# Design review: a nanobody against a Bacillales methyltransferase

The starting design is a nanobody that sits against a methyltransferase from Bacillales using all three of its CDR loops.

Target sequence: MDNFEEYQNPILYDTENDTYTDDIEFLLKWTNGMRGPILDIACGTGRGTIPLAKRGLDLIGVDIHAGMLEEAKRKAEKLELQINWVGQDCRTLNLDVKSPLAYTIGNSFQHFLTNEDQDSFLSSVHRHLEANGLFIFGTRFPNEEELLAASEEELWRTYDDPQTGLTVDVFGLSTYDSLNQIQHNKTMRRFRTGAGKVVDEKTTNISLRYVYPKEMERILSANGFRILHAFGDWRQSPLTNESTQMIYVCLAIL

Starting nanobody: QVQLQESGGGLVQPGGSLRLSCAASGFIFSLAYMNWVRQAPGEGREWVSSISSRGGVTYYADSVKGRFTIARDNVKNTLYLLMDSLKSDDTAVYYCAREIYPAASGGIIFASWGQGTQVTVSS

Predicted structure:
Amino acid sequence: MDNFEEYQNPILYDTENDTYTDDIEFLLKWTNGMRGPILDIACGTGRGTIPLAKRGLDLIGVDIHAGMLEEAKRKAEKLELQINWVGQDCRTLNLDVKSPLAYTIGNSFQHFLTNEDQDSFLSSVHRHLEANGLFIFGTRFPNEEELLAASEEELWRTYDDPQTGLTVDVFGLSTYDSLNQIQHNKTMRRFRTGAGKVVDEKTTNISLRYVYPKEMERILSANGFRILHAFGDWRQSPLTNESTQMIYVCLAIL
Amino acid sequence: QVQLQESGGGLVQPGGSLRLSCAASGFIFSLAYMNWVRQAPGEGREWVSSISSRGGVTYYADSVKGRFTIARDNVKNTLYLLMDSLKSDDTAVYYCAREIYPAASGGIIFASWGQGTQVTVSS
């Protein structure tokens, strides 16, 4: 769900490269020298899978979306990489493997909107890990800025689409349901001519579940995980009230 | 109506220093991660530095680490970039930007931009 082609370049700057580099560099450190299959869960188009496979690691990429997996396969084949791609729902994952390490990046954890979905996901991951296997994932930290409700659309960016010749204004509108800890996000794209006339509008919606740090401790413990580390970013900064991310390295306990 | 206005650029010799400012309005500045981004002639935009909402955490691109310092004043709603030991490769238009995590994309974007301020390092 994180790698929609339409949004692959939402930033005109190389922050995507830093985000891409930071989480990949983190994963390369934690997977160094591992033998046996490593699970990239909710792998999308293989952004986090392919770099690890290039280092000789044995990867299984799992995603529910066939279109995302087709693009992942195409990229891996072009690079002559052998990666096992699997189309399954990670809440009911059924692979015949025990992995030394599984991970999910790109904030995919936030798509589990209910406690039942979170438990199903974590239970599925736990079943596919060796004794003392590792689970690494990141999610957004619920800081005040992220959870502010907006009553009005906010212009995020403007860019020119060279394929259509139209200027695209991208607006966001978010509301937060604090009882259920779900952020509802609407993105509106307005396509305009050089004269300023809006000629098309497209709207997308996504809902994201937030979990607070002390709540996460209980959720992970209840599903057989012990937290080894909780970081505020992929560069291993301490988790603080200013953090924008929460990155967990978890140990599967029997 | 988010507004960001950069200032403080100019012409400087290699090894020189400049202090950029960015005045912000139209959002709660003290709750936002802020960034400096630069664009050299004929090139894409390059991220330079980020600062957390209270200033407790800072990040720098490798190309500027040790030479640039990002700072903020949440009373004045102003973002700063202190640039020391400037090199010709630092010549660019410098923008300040507000960071957002769009729910529909896989990454962070810079939601609002200023008009930029030109920094020219001339040998």

Numbering is sequential along each chain and follows no antibody scheme. The structures and every gain or loss in binding are computational predictions, unconfirmed by measurement.

CDR1 lies against the target's Glu144, Glu145 and Thr244, while CDR2 gathers around its Glu242 and reaches Asp233. CDR3 covers strands bearing the target's Arg140, Glu154 and Trp156, and the framework meets its Tyr13.

## CDR2 and the base of CDR3

Trial 1 combines S52I and S112M. The binder's Ser52 hydrogen-bonds to target Glu242, and its Ser112 grazes target Glu154. The result is a predicted loss. The variant cannot be placed reliably, so its contacts are unknown. Isoleucine lacks serine's hydroxyl, which may matter, but either change could be responsible.

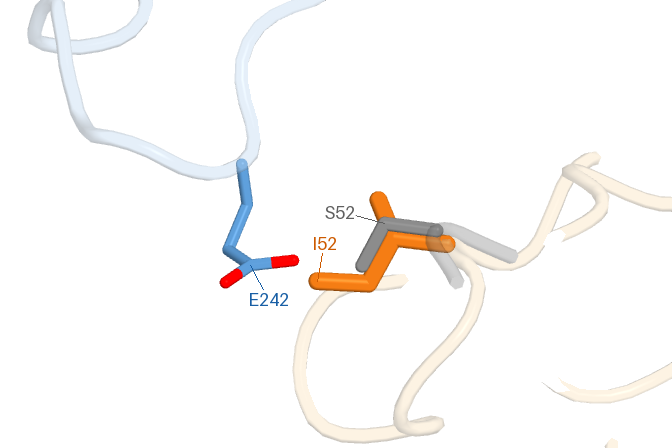
S52I beside target Glu242, with the old side chain in gray, the new one in orange and the target residue in blue. In every panel, a dashed line is a polar contact in that particular model; the text counts only contacts that most of the models share.

Trial 2 makes R98H in CDR3, replacing an arginine that forms salt bridges with target Glu145 and Glu154. Predicted binding is far weaker. No dependable pose emerges, but histidine is shorter and mostly neutral, so it probably cannot satisfy this acidic patch.

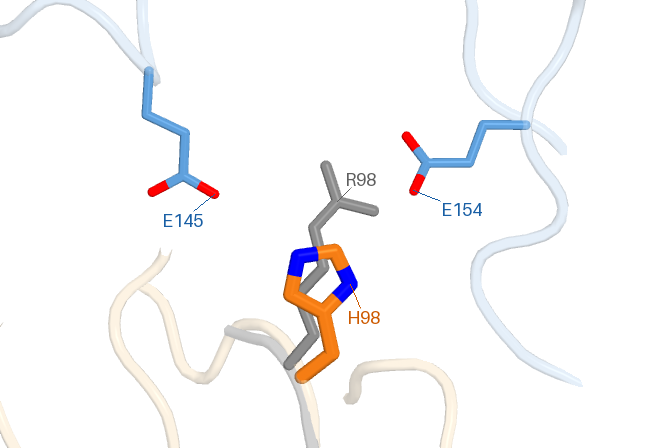
R98H with target Glu145 and Glu154, the variant laid onto the earlier design's pose.

## CDR1 and the middle of CDR3

Trial 3 pairs A32K with S105H. The binder's Ala32 only brushes target Glu145, while its Ser105 rests against target Tyr7. This variant is predicted to bind more weakly. Its placement is uncertain, so contacts offer no explanation, although either larger side chain might crowd the interface.

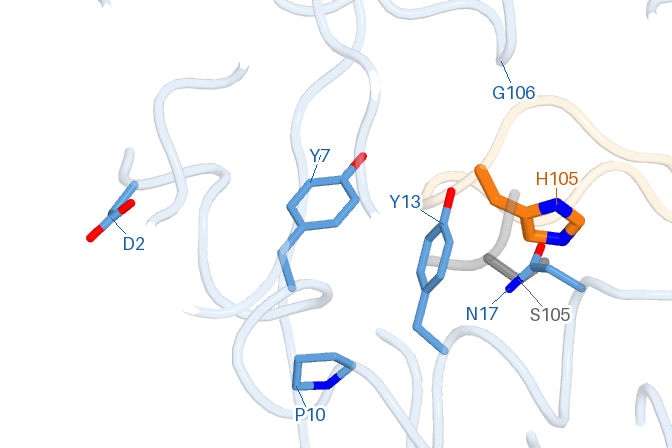
S105H among target residues including Tyr7, Tyr13 and Asn17.

Trial 4 makes Y33H in CDR1, where the tyrosine hydrogen-bonds to the backbone of target Glu242 and leans on target Thr244. This is a predicted gain, and Y33H is carried forward. The pose shifts, and histidine keeps the Thr244 contact without the hydrogen bond. The contacts alone do not explain the gain; perhaps the smaller ring lets the loops settle better.

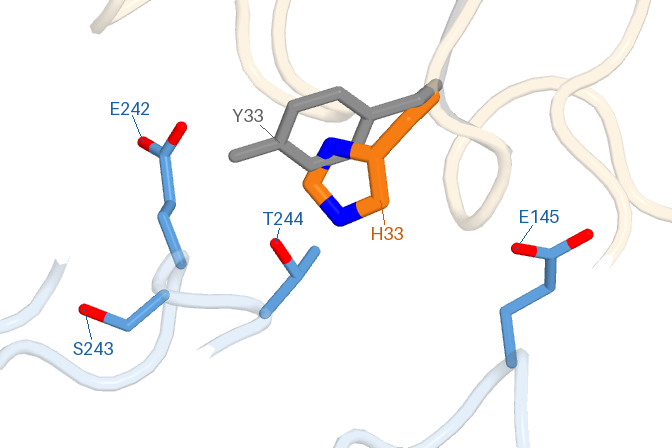
Y33H with target Glu145, Glu242, Ser243 and Thr244.

Trial 5 adds G107E to the best design so far, at a CDR3 glycine that just reaches target Asn17. Predicted binding is weaker. The glutamate forms a salt bridge with target Arg157 as the nanobody moves. Losing glycine's flexibility, or bringing negative charge to an acidic target, may cost more than the bridge returns.

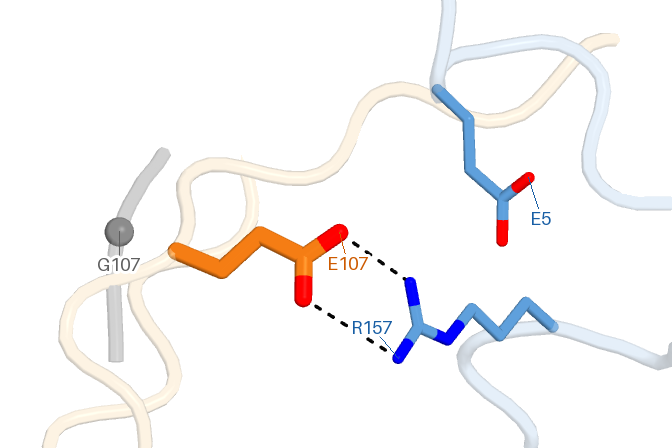
G107E with target Glu5 and Arg157, the old binder laid onto the new pose.

## CDR2 around the target's Glu242

Trial 6 makes S52R and R54S. The binder's Ser52 hydrogen-bonds to target Glu242, and its Arg54 lies against the same glutamate. Together they give a predicted loss. In the shifted pose, Arg52 rests on Glu242 and Ser54 supplies the hydrogen bond. Binder Tyr101 gains contact with target Thr244, but binder Tyr59 loses its bond to target Asp233. The placement of these side chains appears to matter as well as their chemistry.

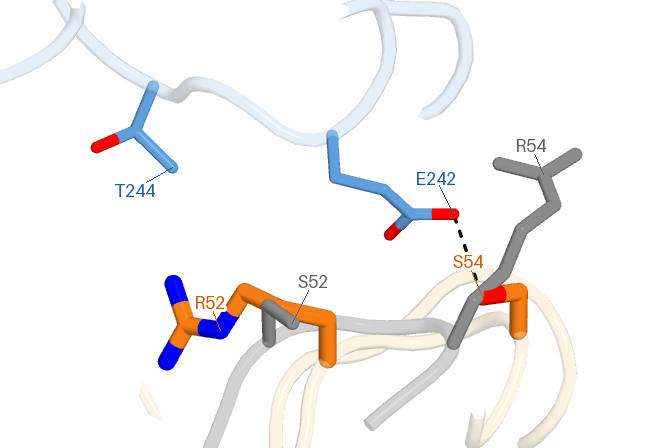
S52R and R54S beside target Glu242 and Thr244.

Trial 7 tests G55R, at a glycine in faint contact with target Glu242. The nanobody is predicted to bind more weakly. Arg55 lies along Glu242 and bonds to it through the backbone, but binder Arg54 loses its contact there and binder Tyr59 its bond to target Asp233. The new contact seems to displace existing ones.

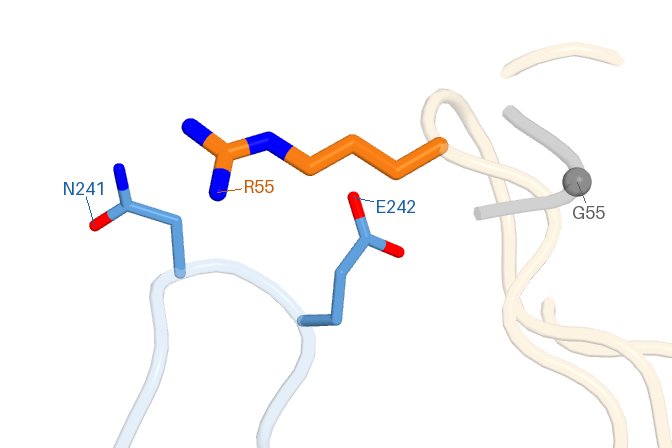
G55R with target Asn241 and Glu242, the old binder laid onto the new pose.

## CDR1 on the acidic helix

Trial 8 makes L31Y, where the leucine sits against target Glu144 and Glu145. The outcome is a predicted loss. Tyrosine touches the same residues, so the contacts leave the difference unexplained.

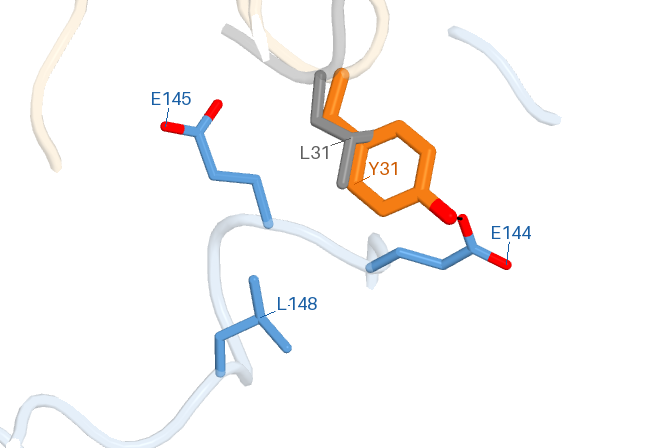
L31Y with target Glu144, Glu145 and Leu148.

Trial 9 tries L31M on that same leucine against the glutamates. Predicted binding is again weaker. Methionine keeps those contacts, and a shift in pose gives binder His33 a backbone hydrogen bond to target Glu145. Leucine's compact, branched shape may simply fit better than either a ring or a flexible chain.

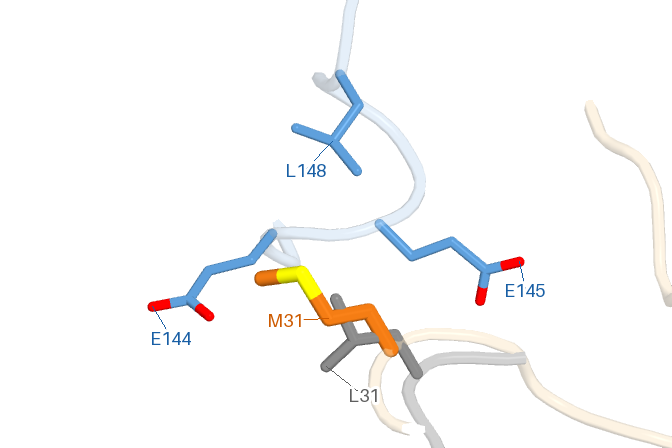
L31M with target Glu144, Glu145 and Leu148.

## Across the CDR3 and CDR2 faces

Trial 10 combines Y101W and I108D in CDR3. In the best design so far, Tyr101 hydrogen-bonds to target Gln110 and nestles among the target's Arg140, Glu146 and Leu208. The binder's Ile108 skims target Glu16, Asp18 and Arg140. The predicted loss is large, and no trustworthy pose results. Tryptophan may be too bulky, or aspartate may be repelled by nearby acids; the trial cannot separate these effects.

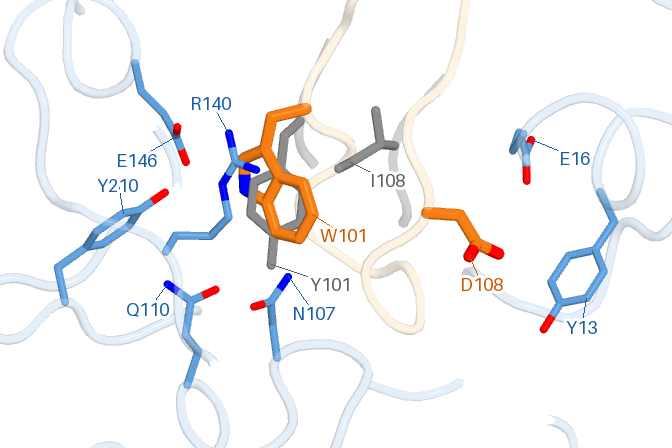
Y101W and I108D among target residues including Glu16, Gln110, Arg140 and Glu146.

Trial 11 makes R54T and G56E in CDR2. The arginine lies against target Glu242, and the glycine's backbone hydrogen-bonds to it. The variant is predicted to bind more weakly. Binder Thr54 and Ser53 gain hydrogen bonds to Glu242, and binder Tyr59 bonds to target Ser237, while binder Leu31 leaves target Glu145. Glu56 also puts a negative charge beside Glu242, and this repulsion may outweigh the added bonds.

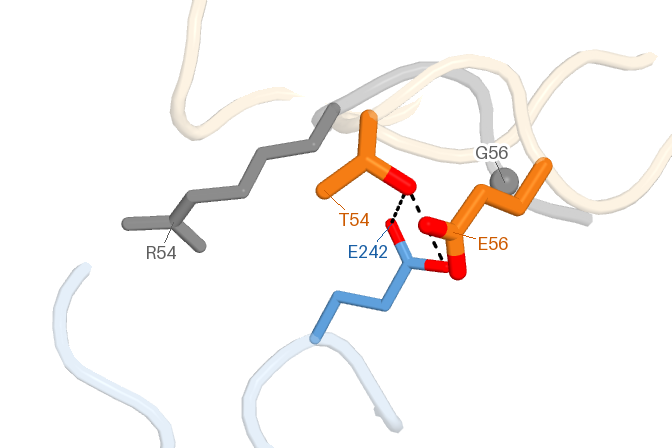
R54T and G56E beside target Glu242.

Trial 12 introduces A104M in CDR3, where the alanine lightly contacts the target's Glu6, Glu16, Trp156, Thr187 and Arg189. A predicted loss follows. The pose moves, bringing binder Ala103 onto target Ile206 and letting binder Ser112 bond to target Glu154. Methionine itself only grazes Ile206, suggesting that it finds no pocket to fill.

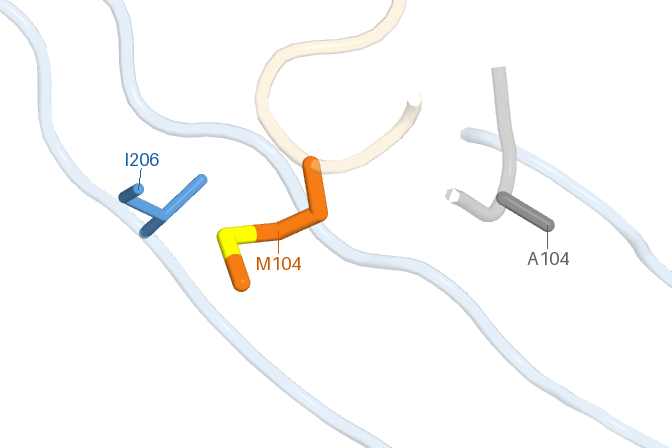
A104M with target Ile206, the old binder laid onto the new pose.

Trial 13 makes R54H alone, at the arginine resting on target Glu242. Predicted binding is weaker. Histidine hydrogen-bonds to Glu242 through side chain and backbone, and binder Tyr59 bonds to target Ser237. Binder Tyr101 gains contacts with target Thr244 but no longer lies against target Arg140. That shift may be costly, as may the lost positive charge, a feature shared with the serine and threonine variants.

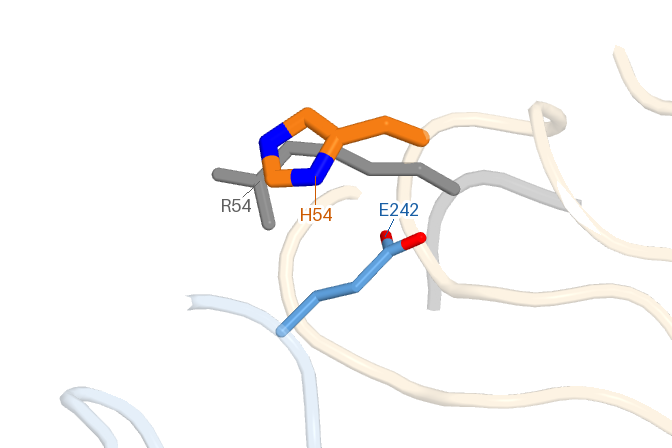
R54H beside target Glu242.

Trial 14 joins Y59R with R98H. Binder Tyr59 hydrogen-bonds to target Asp233 and leans on target Arg235, while binder Arg98 bridges target Glu145 and Glu154. The pair yields a predicted loss. In an altered pose, Arg59 forms salt bridges with the target's Asp18, Asp22 and Asp233 but sits against the like-charged Arg235. His98 retains only a hydrogen bond to Glu145. Given trial 2, R98H is the likely liability, and the effect of Y59R alone is unknown.

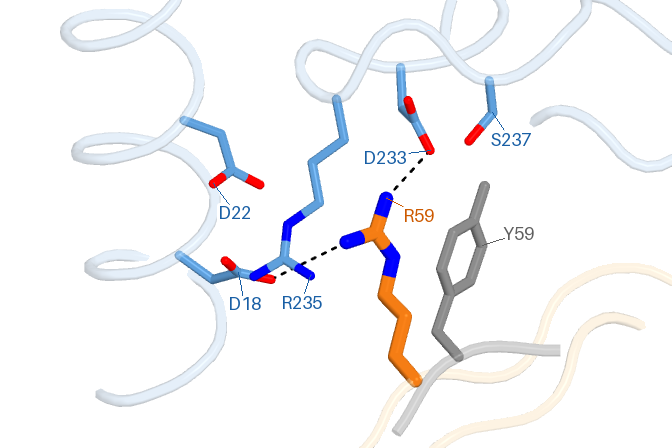
Y59R with target Asp18, Asp22, Asp233, Arg235 and Ser237.

## The target's strands and flanking loops

Trial 15 makes A103P in CDR3, where the alanine now only brushes target Trp156. The variant is predicted to bind more tightly, and A103P joins Y33H in the best design so far. With a shift in pose, proline presses against target Trp156 and Asn185. Binder Tyr101 reaches target Gln245, and the backbone of binder Pro102 bonds to target Arg140. Proline probably adds nonpolar contact while stiffening the loop in a suitable shape.

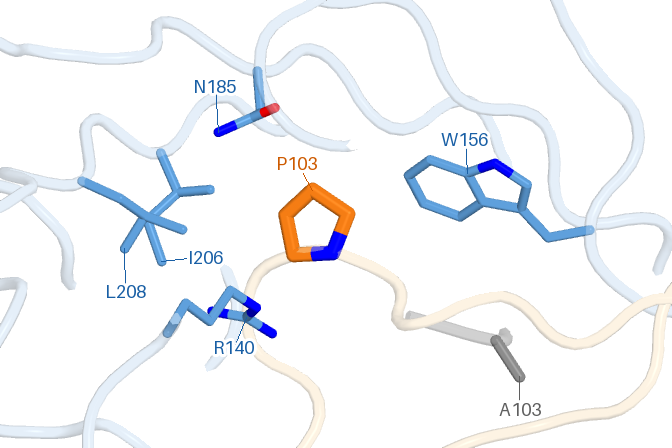
A103P with target Arg140, Trp156, Asn185, Ile206 and Leu208, the old binder laid onto the new pose.

Trial 16 combines V57I and I108P. Binder Val57 rests on target Ser237, and binder Ile108 now makes glancing contact with target Tyr20 and Gln245. Predicted binding is stronger, and both changes are kept. Ile57 stays on Ser237, Pro108 settles against Tyr20, and binder Tyr101 adds contact with target Thr244. A closer fit or a more ordered CDR3 could explain this, but neither change can take the credit alone.

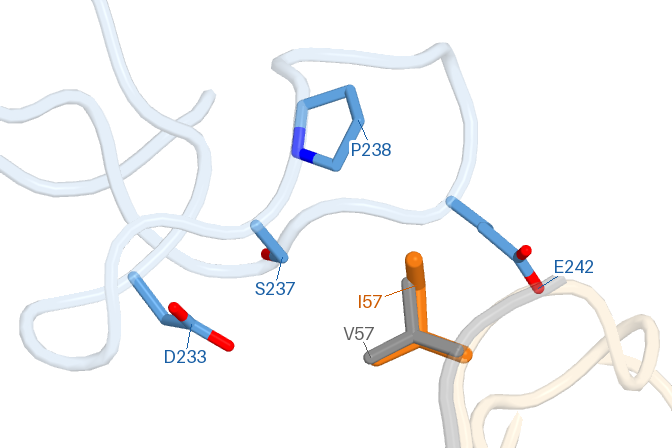
V57I with target Asp233, Ser237, Pro238 and Glu242.

## The whole interface

The best design overall comes from trial 16 and carries Y33H, V57I, A103P and I108P. It is predicted to bind far more tightly than the start, and its interface is modelled with confidence.

Final nanobody: QVQLQESGGGLVQPGGSLRLSCAASGFIFSLAHMNWVRQAPGEGREWVSSISSRGGITYYADSVKGRFTIARDNVKNTLYLLMDSLKSDDTAVYYCAREIYPPASGGPIFASWGQGTQVTVSS

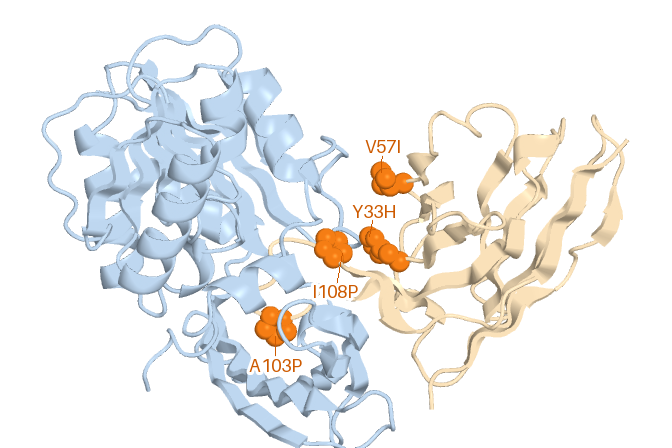
The final complex, with the target in pale blue, the binder in pale orange and the side chains that differ from the start as orange spheres.

The predictions favor an arginine at binder position 98, with the reach and charge to pair with target Glu145 and Glu154. They also favor a nonpolar CDR3 face, with Ile100, Pro102, Pro103 and Ile109 over target Trp156. Binder Tyr101 lies against the target's Arg140, Thr244 and Gln245, and binder Pro108 against its Tyr20, though neither position is tested alone.

Around target Glu242, the preferred CDR2 keeps Ser52 as a hydrogen-bond donor, a positive Arg54 and glycines at 55 and 56. Its Ile57 and Tyr59 extend the contact to target Ser237 and Asp233. In CDR1, the predictions favor leucine at 31 and histidine at 33, which in the final model bonds to the backbone of target Glu242.

The predictions argue against histidine at binder position 98, extra bulk at 55 or 104, and glutamate at 107. Acidic residues at 56 and 108 are also suspect, though they appear only in paired changes. A new hydrogen bond or salt bridge is a poor guide by itself, since several variants gain such contacts, shift the pose and are still predicted to bind more weakly.